Interviewer: The target is a STAS domain-containing protein from Pseudoalteromonas: MSKYSYQTRCGKVTLWTEQNILFACFEGNINESMIHYFSRALEQCRTEIHASTWGYISYSEKAIAATPEAYKLLVNTAKRCLQLGCVSAAYVLKSAIAKSQIEKMRKEIGMPEPLNQVLFADVSAAIEFVKSTLATPEKLSV

The starting antibody Fv, numbered sequentially along each chain, is: VH: QVQLQQSGGGSVKPGGSLKLSCSASGFTVSNYLMSWVRQTPEKRLEWVASMYLRGGADYPDTVKGRFTISRDTVKNIVYLQMSSLRSEDTAMYYCVRTQNGDSYWGQGTTVTVSS VL: DVLLTQTPLSLPVSLGEQASISCRSSQSIDPSNLFNYFEWYLQKPGQSPKLLIYKTSNRFSGVPDRFSGSGSGTDFTLKISRVEAEDLGIYYCFQDDVDTKTFGGGTKLEIK

Computed backbone of the complex, before any changes:
């Protein structure tokens, strides 16, 4: 499985896949260049998944906040992922700002579940949730 | 073998309504981005609706508020509800499945809006 | 909205010759990431449109290698190195910027 990493002065992002789940780990402050890299790496990871539906996990305990420009790009990336077969998403976040941004994003792209139903204390719980959702596709979550 | 079988077209007067159907076989419609694309008599292609796997939808401004894409996941059918129809909505309407650089098109259904 | 302008509108060719179709976008397109997709479609007589090229230059499954796509920014090109009878029809360029999807006006490829 390929692993992708990009670091700036203020933050870092790492992506990898396990089976039908795409993972991203954001650290620090998230700027526009980081989301451009994230978007390209996500496309590479997604094409390595050999299923029409897949899951996403943000394991981002050290993420602080996205800039307004990075936030707009994240919204577009999330919307594209829905178009490309992402049917389940789960989050491991600690920053209040990061949580607020993700909750806003999810509302903008039309996700019905509030963030607290897809926010987990650790990555093992997030993995269990996404695997369960992928096994029963009628209960889709992003 | 992916197949998209369309029905429900016809002639209506301006201001009228029609509901188009797209019956899918060989795949589950909720696992793919499903779209409607129309072709005018002048052979121009225009996107008119998309429905996401989770059921959200997008539309161009030209039809937003008048057209609604929906689906029945039990019958495996995608619909296009068209209201407040105008003469410029006259076209061949195609149901389209898109995923992972893939694209399957139905056979087309003709809609004619004339006074 | 992103407008796509195709030229020429009609392209008569002899079998075995090269054909080149241009598509100009009213806005810059960067198809190297998830935000913009650029594609080419062929509609043969009496058929639905079929995908030829995705992400600017990738041939869709089963598309012969005589078809090639290129371009960046506002200018995109489809080339057919040796035209065959089955290549006749209307070619459309297409862009998808997440929020909107637009087609070019079409180029009819026909025999001289």
């Amino acid at each position: 499985m390929s692993k992708y990493s990009y670091q700036t002065r203020c933050g870092k992002v790492t992506l990898w896949t396990e089976q039908n789940i795409l993972f991203a780990c954001f650290e620090g402050n998230i700027n526009e260049s980081m989301i451009h890299y994230f978007s390209r790496a996500l496309e590479q990871c997604r094409t390595e998944i050999h299923a029409s539906t897949w899951g996403y996990i943000s394991y981002s305990e050290k993420a602080i906040a996205a800039t307004p420009e990075a936030y707009k790009l994240l919204v577009n990336t999330a919307k594209r992922c829905l178009q490309l077969g992402c049917v389940s998403a789960a989050y491991v976040l600690k920053s209040a700002i990061a949580k607020s941004q993700i909750e806003k994003m999810r509302k903008e792209i039309g996700m019905p579940e509030p963030l607290n139903q897809v926010l987990f204390a650790d990555v093992s719980a997030a993995i269990e949730f996404v695997k369960s959702t992928l096994a029963t596709p009628e209960k889709l979550s992003v | 073998q992916v197949q998209l079988q369309q029905s429900g077209g016809g002639s209506v007067k301006p201001g009228g309504s029609l509901k188009l159907s797209c019956s899918a076989s060989g795949f589950t419609v909720s696992n793919y981005l499903m779209s409607w694309v129309r072709q005018t008599p002048e052979k121009r292609l225009e996107w008119v609706a998309s429905m996401y796997l989770r059921g959200g939808a997008d539309y161009p401004d030209t039809v937003k508020g008048r057209f609604t894409i929906s689906r029945d996941t039990v019958k495996n059918i995608v619909y296009l509800q068209m209201s407040s129809l105008r003469s410029e909505d006259t076209a061949m309407y195609y149901c389209v499945r898109t995923q992972n650089g893939d694209s399957y098109w139905g056979q087309g259904t003709t809609v004619t809006v004339s006074s | 909205d992103v407008l796509l302008t195709q030229t020429p509108l009609s392209l008569p060719v002899s079998l075995g010759e090269q054909a080149s179709i241009s598509c100009r976008s009213s806005q810059s397109i960067d198809p190297s990431n998830l935000f913009n997709y650029f594609e080419w479609y062929l509609q043969k007589p009496g058929q639905s449109p079929k995908l030829l090229i995705y992400k600017t230059s990738n041939r869709f499954s089963g598309v012969p290698d005589r078809f090639s796509g290129s371009g960046s920014g506002t200018d995109f090109t489809l080339k057919i190195s040796r035209v065959e009878a089955e290549d006749l029809g209307i070619y459309y360029c297409f862009q998808d910027d997440v929020d909107t999807k637009t087609f070019g006006g079409g180029t009819k490829l026909e025999i001289k």

Designer: Both the structures and their effects on binding are computed, and none has been tested experimentally.

Interviewer: What happens with heavy Arg54Asp and heavy Asn100Gly?

Designer: The pair is predicted to be severely damaging, and no reliable pose emerges. Heavy Arg54, in CDR-H2, normally forms a salt bridge with the target's Glu113, while heavy Asn100, in CDR-H3, hydrogen-bonds to target Arg46. Aspartate could repel that glutamate, and glycine has no side chain to offer, so either might contribute.

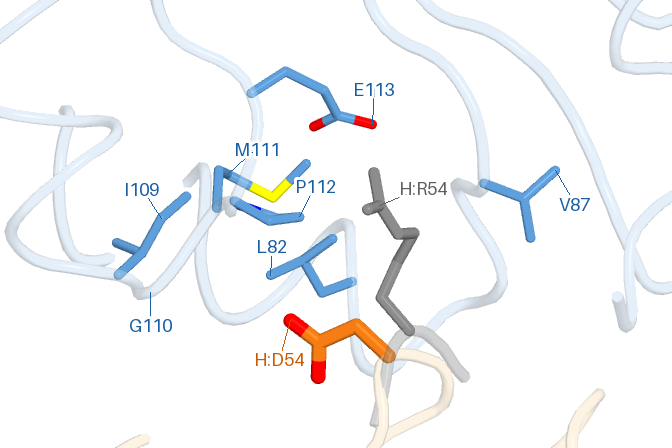
Heavy Arg54Asp near target Met111, Pro112 and Glu113, with the old side chain gray, the new one orange and target residues blue. The close-ups each come from a single predicted structure, whose polar contacts are dashed; the discussion ignores those that don't recur across predictions.

Interviewer: How about heavy Tyr52Gln with light Phe35Met?

Designer: This comes out ahead in the prediction and becomes the best design so far. Heavy Gln52 only grazes target Leu82 and Gln83, where tyrosine rested. Light Met35, in CDR-L1, keeps target Leu73 and Asn76 but gives up His36, Ser39 and Thr77. Light Tyr37 gains a hydrogen bond to target Glu43, but the contacts don't readily explain the gain.

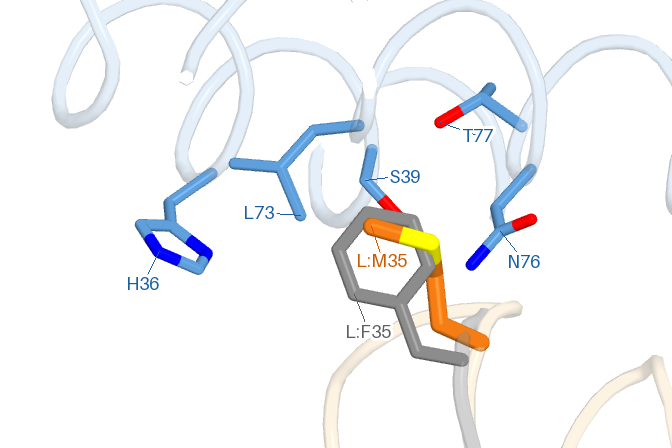
Light Phe35Met beside target His36, Ser39, Leu73, Asn76 and Thr77.

Interviewer: And heavy Leu53Pro, light Leu34Phe and light Met35Phe together?

Designer: They are predicted to boost binding, and all carry forward. Light Phe34 lies against the target's Ser39, Leu42, Thr77 and Arg80, and light Phe35 recovers the contacts methionine lacked. Neighboring rings plausibly fill this helical surface well. Heavy Pro53 leaves target Gly85 and Val87 for Leu82, though its contribution can't be separated. Notably, the gain comes despite heavy Arg54 losing its salt bridge.

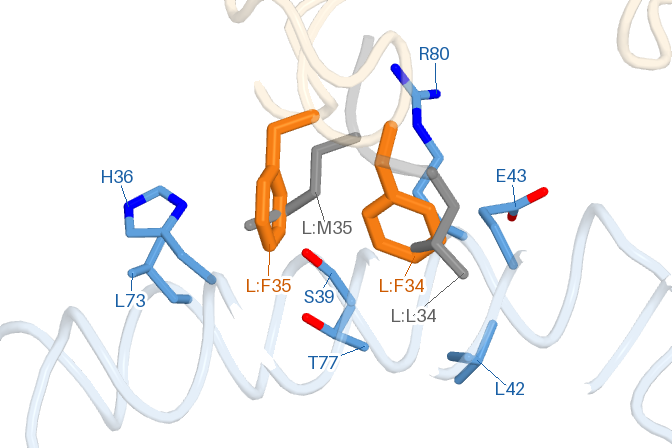
Light Leu34Phe and Met35Phe among target Ser39, Leu42, Leu73, Thr77 and Arg80.

Interviewer: What do heavy Leu33Asp, light Phe34Leu and light Phe35Leu do?

Designer: That variant falls far behind in the prediction, without a dependable pose. It shrinks both light-chain rings and puts a charge in CDR-H1, where leucine leans on target Gln83. Losing nonpolar contact on both chains is a possible cause.

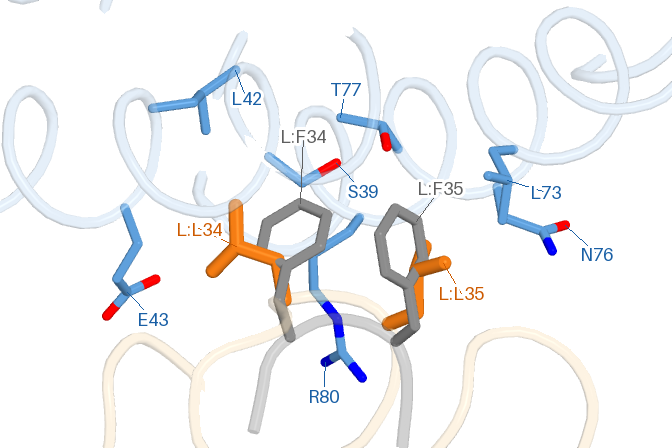
Light Phe34Leu and Phe35Leu near target Leu42, Leu73, Thr77 and Arg80.

Interviewer: What about heavy Ser30Asp and heavy Asp58Glu?

Designer: Both are predicted to be tolerated, with no clear gain, so neither is kept. Heavy position 30 has no lasting target contact either way. Heavy Glu58 preserves the salt bridge to target Lys79 and also lies against it, suggesting either acid can reach that flexible lysine.

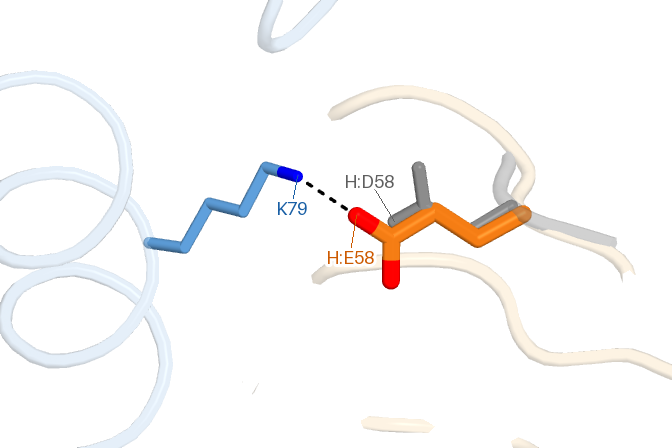
Heavy Asp58Glu beside target Lys79.

Interviewer: How do light Tyr37Val and light Val98Gln fare?

Designer: The result is expected to be a weaker binder. Light Val37 scarcely reaches target Arg80, which tyrosine supported. Light Gln98, in CDR-L3, adds hydrogen bonds to target Lys79 and Gln83, but light Asp96 loses its salt bridge and backbone hydrogen bond to Arg80. The looser hold on that arginine may outweigh the new bonds.

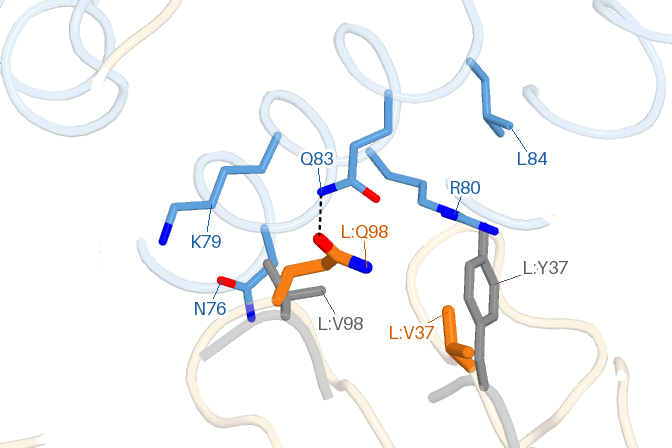
Light Val98Gln and Tyr37Val around target Lys79, Arg80 and Gln83.

Interviewer: Suppose we pair heavy Leu33Gln with light Phe34Leu.

Designer: That is predicted to diminish binding. Heavy Gln33 stays against target Gln83 and adds a hydrogen bond, while light Leu34 trades target Thr77 for Glu43. The new bond may barely repay the water it displaces, or the smaller light-chain residue may fit less snugly.

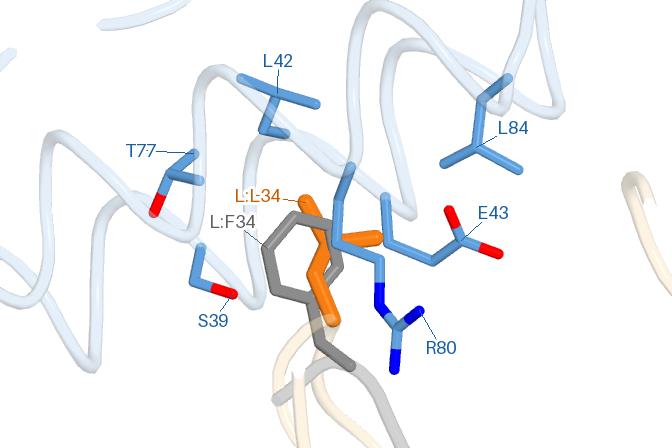
Light Phe34Leu beside target Leu42, Glu43, Thr77 and Arg80.

Interviewer: And heavy Pro53His with light Asn36Gln?

Designer: Predicted binding is essentially unchanged, so the best design so far stands. Heavy His53 moves from target Leu82 and Gln83 to Thr53, Leu84 and Gly85, hydrogen-bonding to the glycine's backbone, and heavy Arg54 regains target Glu113. Light position 36 only brushes target Arg80 either way. The extra contacts bring no evident benefit.

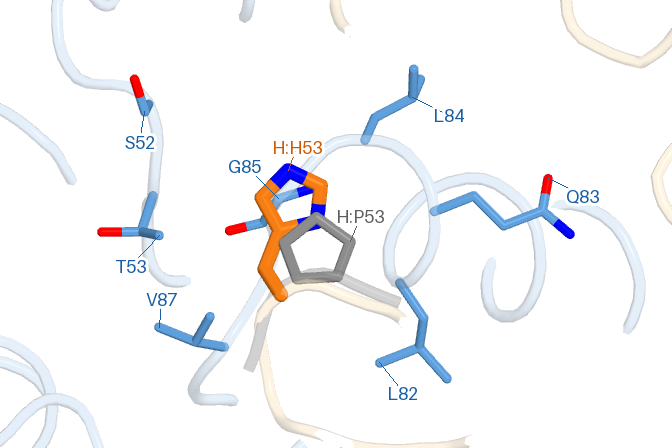
Heavy Pro53His near target Thr53, Leu84 and Gly85, with the old binder laid onto the new pose.

Interviewer: What comes of heavy Arg54Phe and light Phe34Lys?

Designer: A much weaker binder is expected, and its placement is uncertain. Heavy Arg54 had been resting against target Val87 and Leu140, and phenylalanine lacks its flexibility and polar tip. Light Lys34 would bring a positive charge near target Leu42 and Arg80, probably a poor match for both.

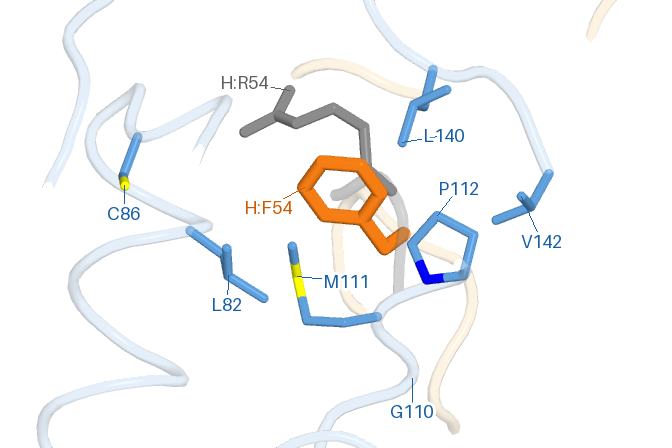
Heavy Arg54Phe near target Leu82, Met111, Pro112 and Leu140.

Interviewer: What about light Asp96Glu and light Asp97Asn?

Designer: They come out level in the prediction and aren't adopted. Light Glu96 retains the salt bridge to target Arg80 but not the backbone hydrogen bond, and light position 97 remains peripheral. The pose shifts, with heavy Ser30 reaching target Glu138 and light Tyr37 leaving Arg80. Charge may matter more than exact length at light 96.

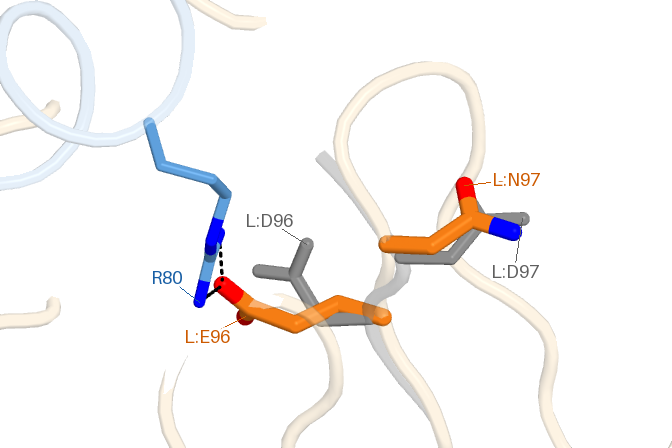
Light Asp96Glu and Asp97Asn by target Arg80, with the old binder laid onto the new pose.

Interviewer: How does the combination of heavy Pro53Tyr, heavy Asn100Asp and light Phe34Met do?

Designer: It is predicted to be tolerated, without earning a place in the design. In a shifted pose, heavy Tyr53 spreads across target Thr53 and Gln83 through Gly85, and heavy Asp100 forms a salt bridge with target Arg46. Light Met34 keeps most of the ring's contacts, exchanging target Thr77 for Glu43. Gains and losses could be canceling.

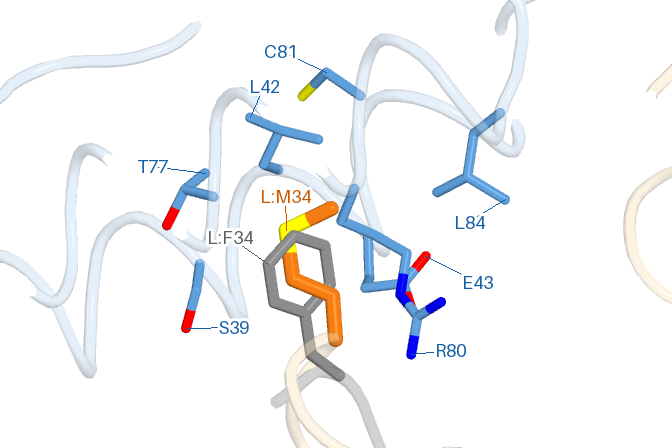
Light Phe34Met among target Ser39, Leu42, Glu43, Thr77 and Arg80.

Interviewer: And heavy Leu33Tyr with heavy Arg54Lys?

Designer: Predicted binding drops sharply. Heavy Tyr33 still meets target Gln83, while heavy Lys54 keeps target Val87 but loses Leu140. That small change hardly explains so large a fall. Lysine preserves the charge, so arginine's broad, flat tip may matter, or tyrosine may be too bulky.

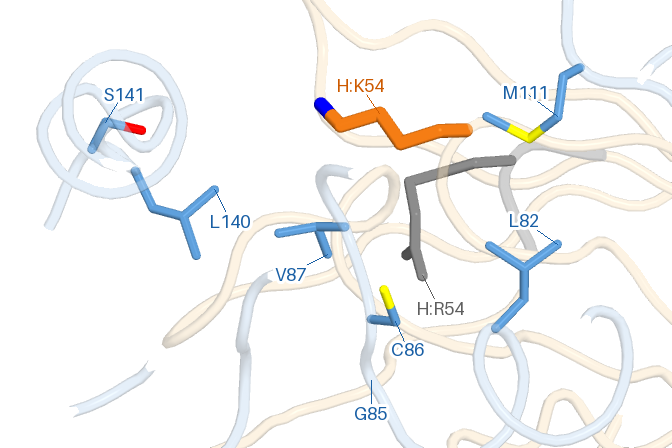
Heavy Arg54Lys near target Val87, Met111 and Leu140.

Interviewer: What is the effect of heavy Asn100Trp and light Val98His?

Designer: They are predicted to be strongly damaging. Heavy Trp100 reaches target Glu43 and Thr47, where asparagine merely skimmed Leu84. Light His98 hydrogen-bonds to target Asn76 but loses valine's contact with Arg80. The pose moves, perhaps to accommodate the larger rings, and the new contacts apparently don't compensate.

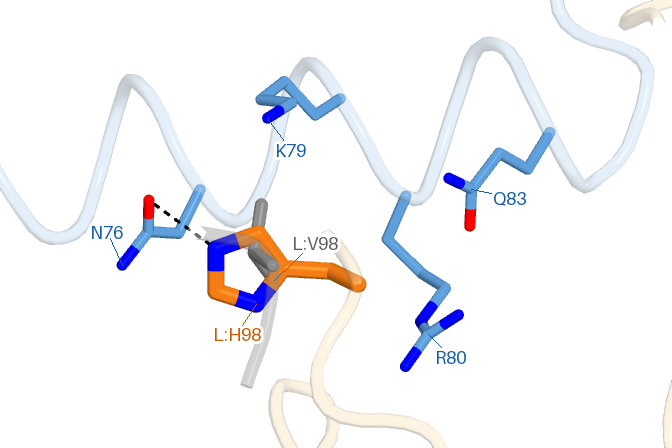
Light Val98His beside target Asn76, Lys79, Arg80 and Gln83.

Interviewer: How about heavy Asn31Ser and heavy Gly56Ile?

Designer: This variant is expected to be a stronger binder and takes over as the best design so far. Heavy Ile56 replaces glycine's backbone hydrogen bond to target Ile109 with contact against Gly110 and Met111. Nearby, heavy Arg54 gains target Leu82 and Met111. Heavy Ser31 only brushes target Ser52 and Thr53, so better nonpolar coverage by CDR-H2 seems the likelier explanation, though the swaps aren't separated.

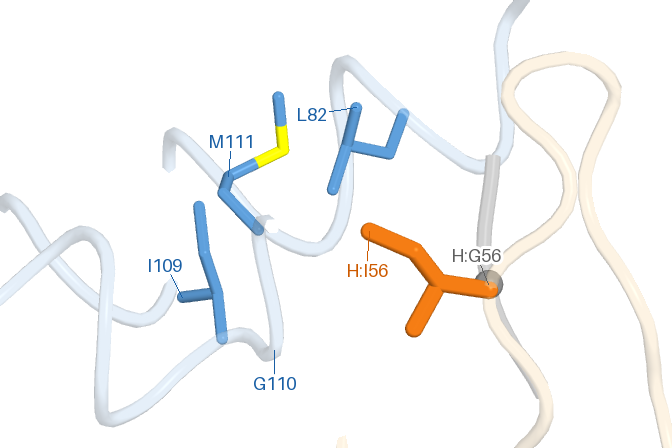
Heavy Gly56Ile near target Ile109, Gly110 and Met111, with the old binder laid onto the new pose.

Interviewer: On that design, what do heavy Pro53Tyr and light Phe34Leu do?

Designer: Together they are predicted to diminish binding greatly. Heavy Tyr53 adds hydrogen bonds to the backbone of target Cys86 and Val87, but heavy Arg54 loses target Leu82, Met111 and Pro112. Light Leu34 gives up target Thr77. Tyrosine was tolerated in the earlier combination, so any harm from it probably depends on its surroundings, whereas every return to light Leu34 has accompanied a predicted loss.

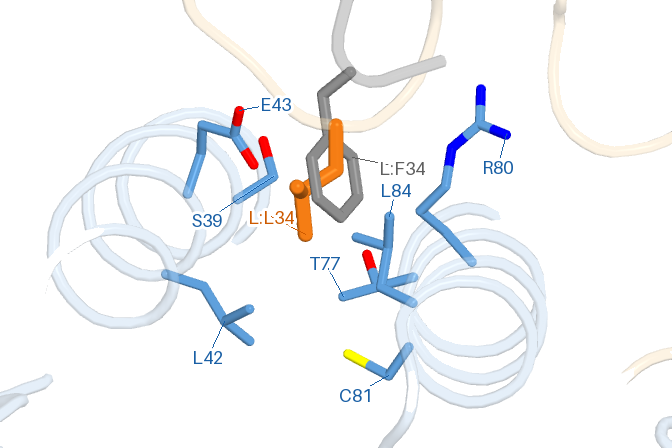
Light Phe34Leu near target Ser39, Leu42, Thr77 and Arg80.

Interviewer: And heavy Ser31Gln, heavy Gly55Tyr and light Val98Asp?

Designer: These land far behind in the prediction. Heavy Gln31 hydrogen-bonds to target Ser52, and heavy Tyr55 reaches target Ser141. However, light Asp98 loses valine's contact with target Arg80 and its backbone bond to Gln83, while heavy Ile56 loses target Met111. Despite the positive charges nearby, light 98 may be better suited to touching their nonpolar stems.

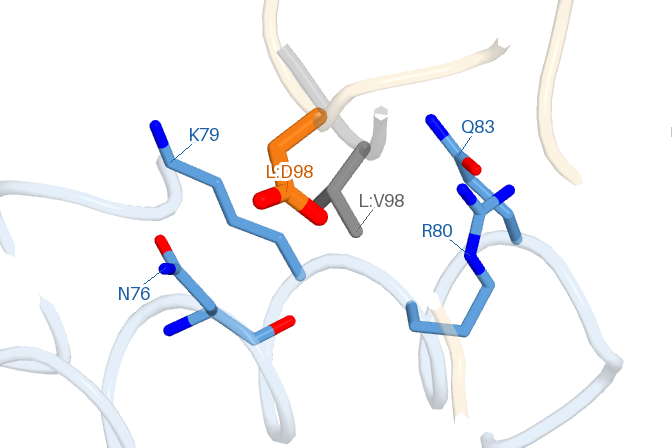
Light Val98Asp beside target Asn76, Lys79, Arg80 and Gln83.

Interviewer: What about heavy Arg54Trp, heavy Ile56Val and light Ser32Tyr?

Designer: The prediction is a far weaker binder. Heavy Arg54 had stretched across target Val87, Met111, Pro112 and Leu140 and paired with Glu113. In a shifted pose, tryptophan abandons those, meeting target Lys79, Leu82 and the Ile109 backbone. Heavy Val56 loses target Met111, and light position 32 stays marginal. The weakened CDR-H2 grip is the likely cause.

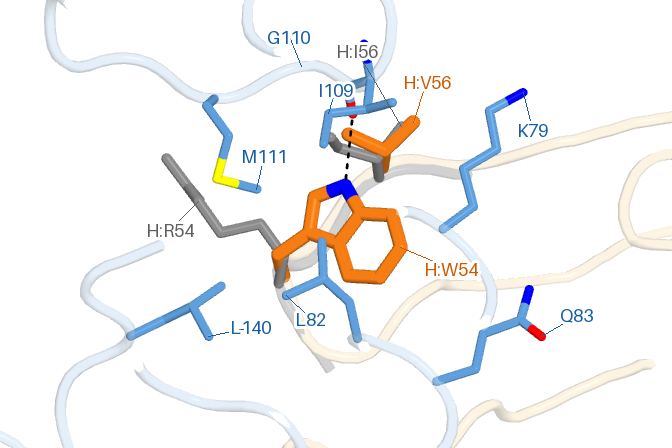
Heavy Arg54Trp and Ile56Val near target Lys79, Leu82, Ile109 and Met111, with the old binder laid onto the new pose.

Interviewer: Which design is best overall?

Designer: The one carrying heavy Asn31Ser, Tyr52Gln, Leu53Pro and Gly56Ile, plus light Leu34Phe. It comes out far ahead of the start in the prediction, with a confidently modeled interface: VH: QVQLQQSGGGSVKPGGSLKLSCSASGFTVSSYLMSWVRQTPEKRLEWVASMQPRGIADYPDTVKGRFTISRDTVKNIVYLQMSSLRSEDTAMYYCVRTQNGDSYWGQGTTVTVSS VL: DVLLTQTPLSLPVSLGEQASISCRSSQSIDPSNFFNYFEWYLQKPGQSPKLLIYKTSNRFSGVPDRFSGSGSGTDFTLKISRVEAEDLGIYYCFQDDVDTKTFGGGTKLEIK

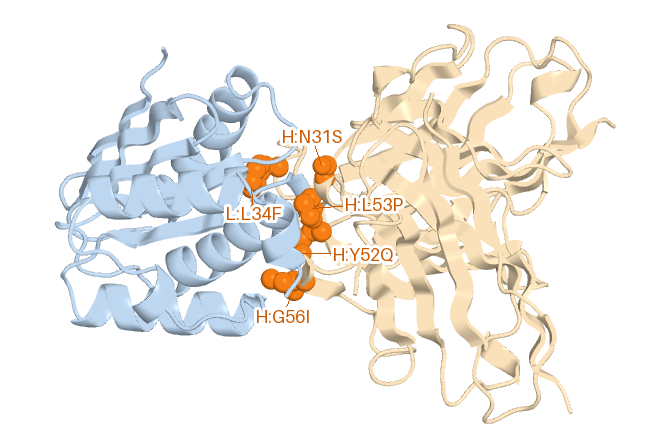
The final complex, with the target pale blue, the binder pale orange and side chains that differ from the start as orange spheres.

Interviewer: What does this target want from a binder?

Designer: On the light chain, the predictions favor aromatic rings at 34 and 35 against the target's helices, although methionine appears workable at either. They favor surrounding target Arg80 with light Phe34, Tyr37, a compact nonpolar Val98 and an acid at 96, while light Asp99 pairs with target Lys79.

On the heavy chain, they favor Leu33 against target Gln83, Ile56 against target Gly110 and Met111, and Arg54, whose long stem and charged tip suit the mixed surface around target Val87, Pro112, Glu113 and Leu140. Heavy 53 looks more permissive, depending on context.

Every variant replacing heavy Leu33, heavy Arg54 or light Val98 is predicted to bind more weakly, as is every one putting leucine or lysine in place of light Phe34. Those swaps always came with others, so each warning is an inference. Above all, the predictions discourage adding hydrogen bonds or bulk at the expense of the contacts around target Arg80 and Met111.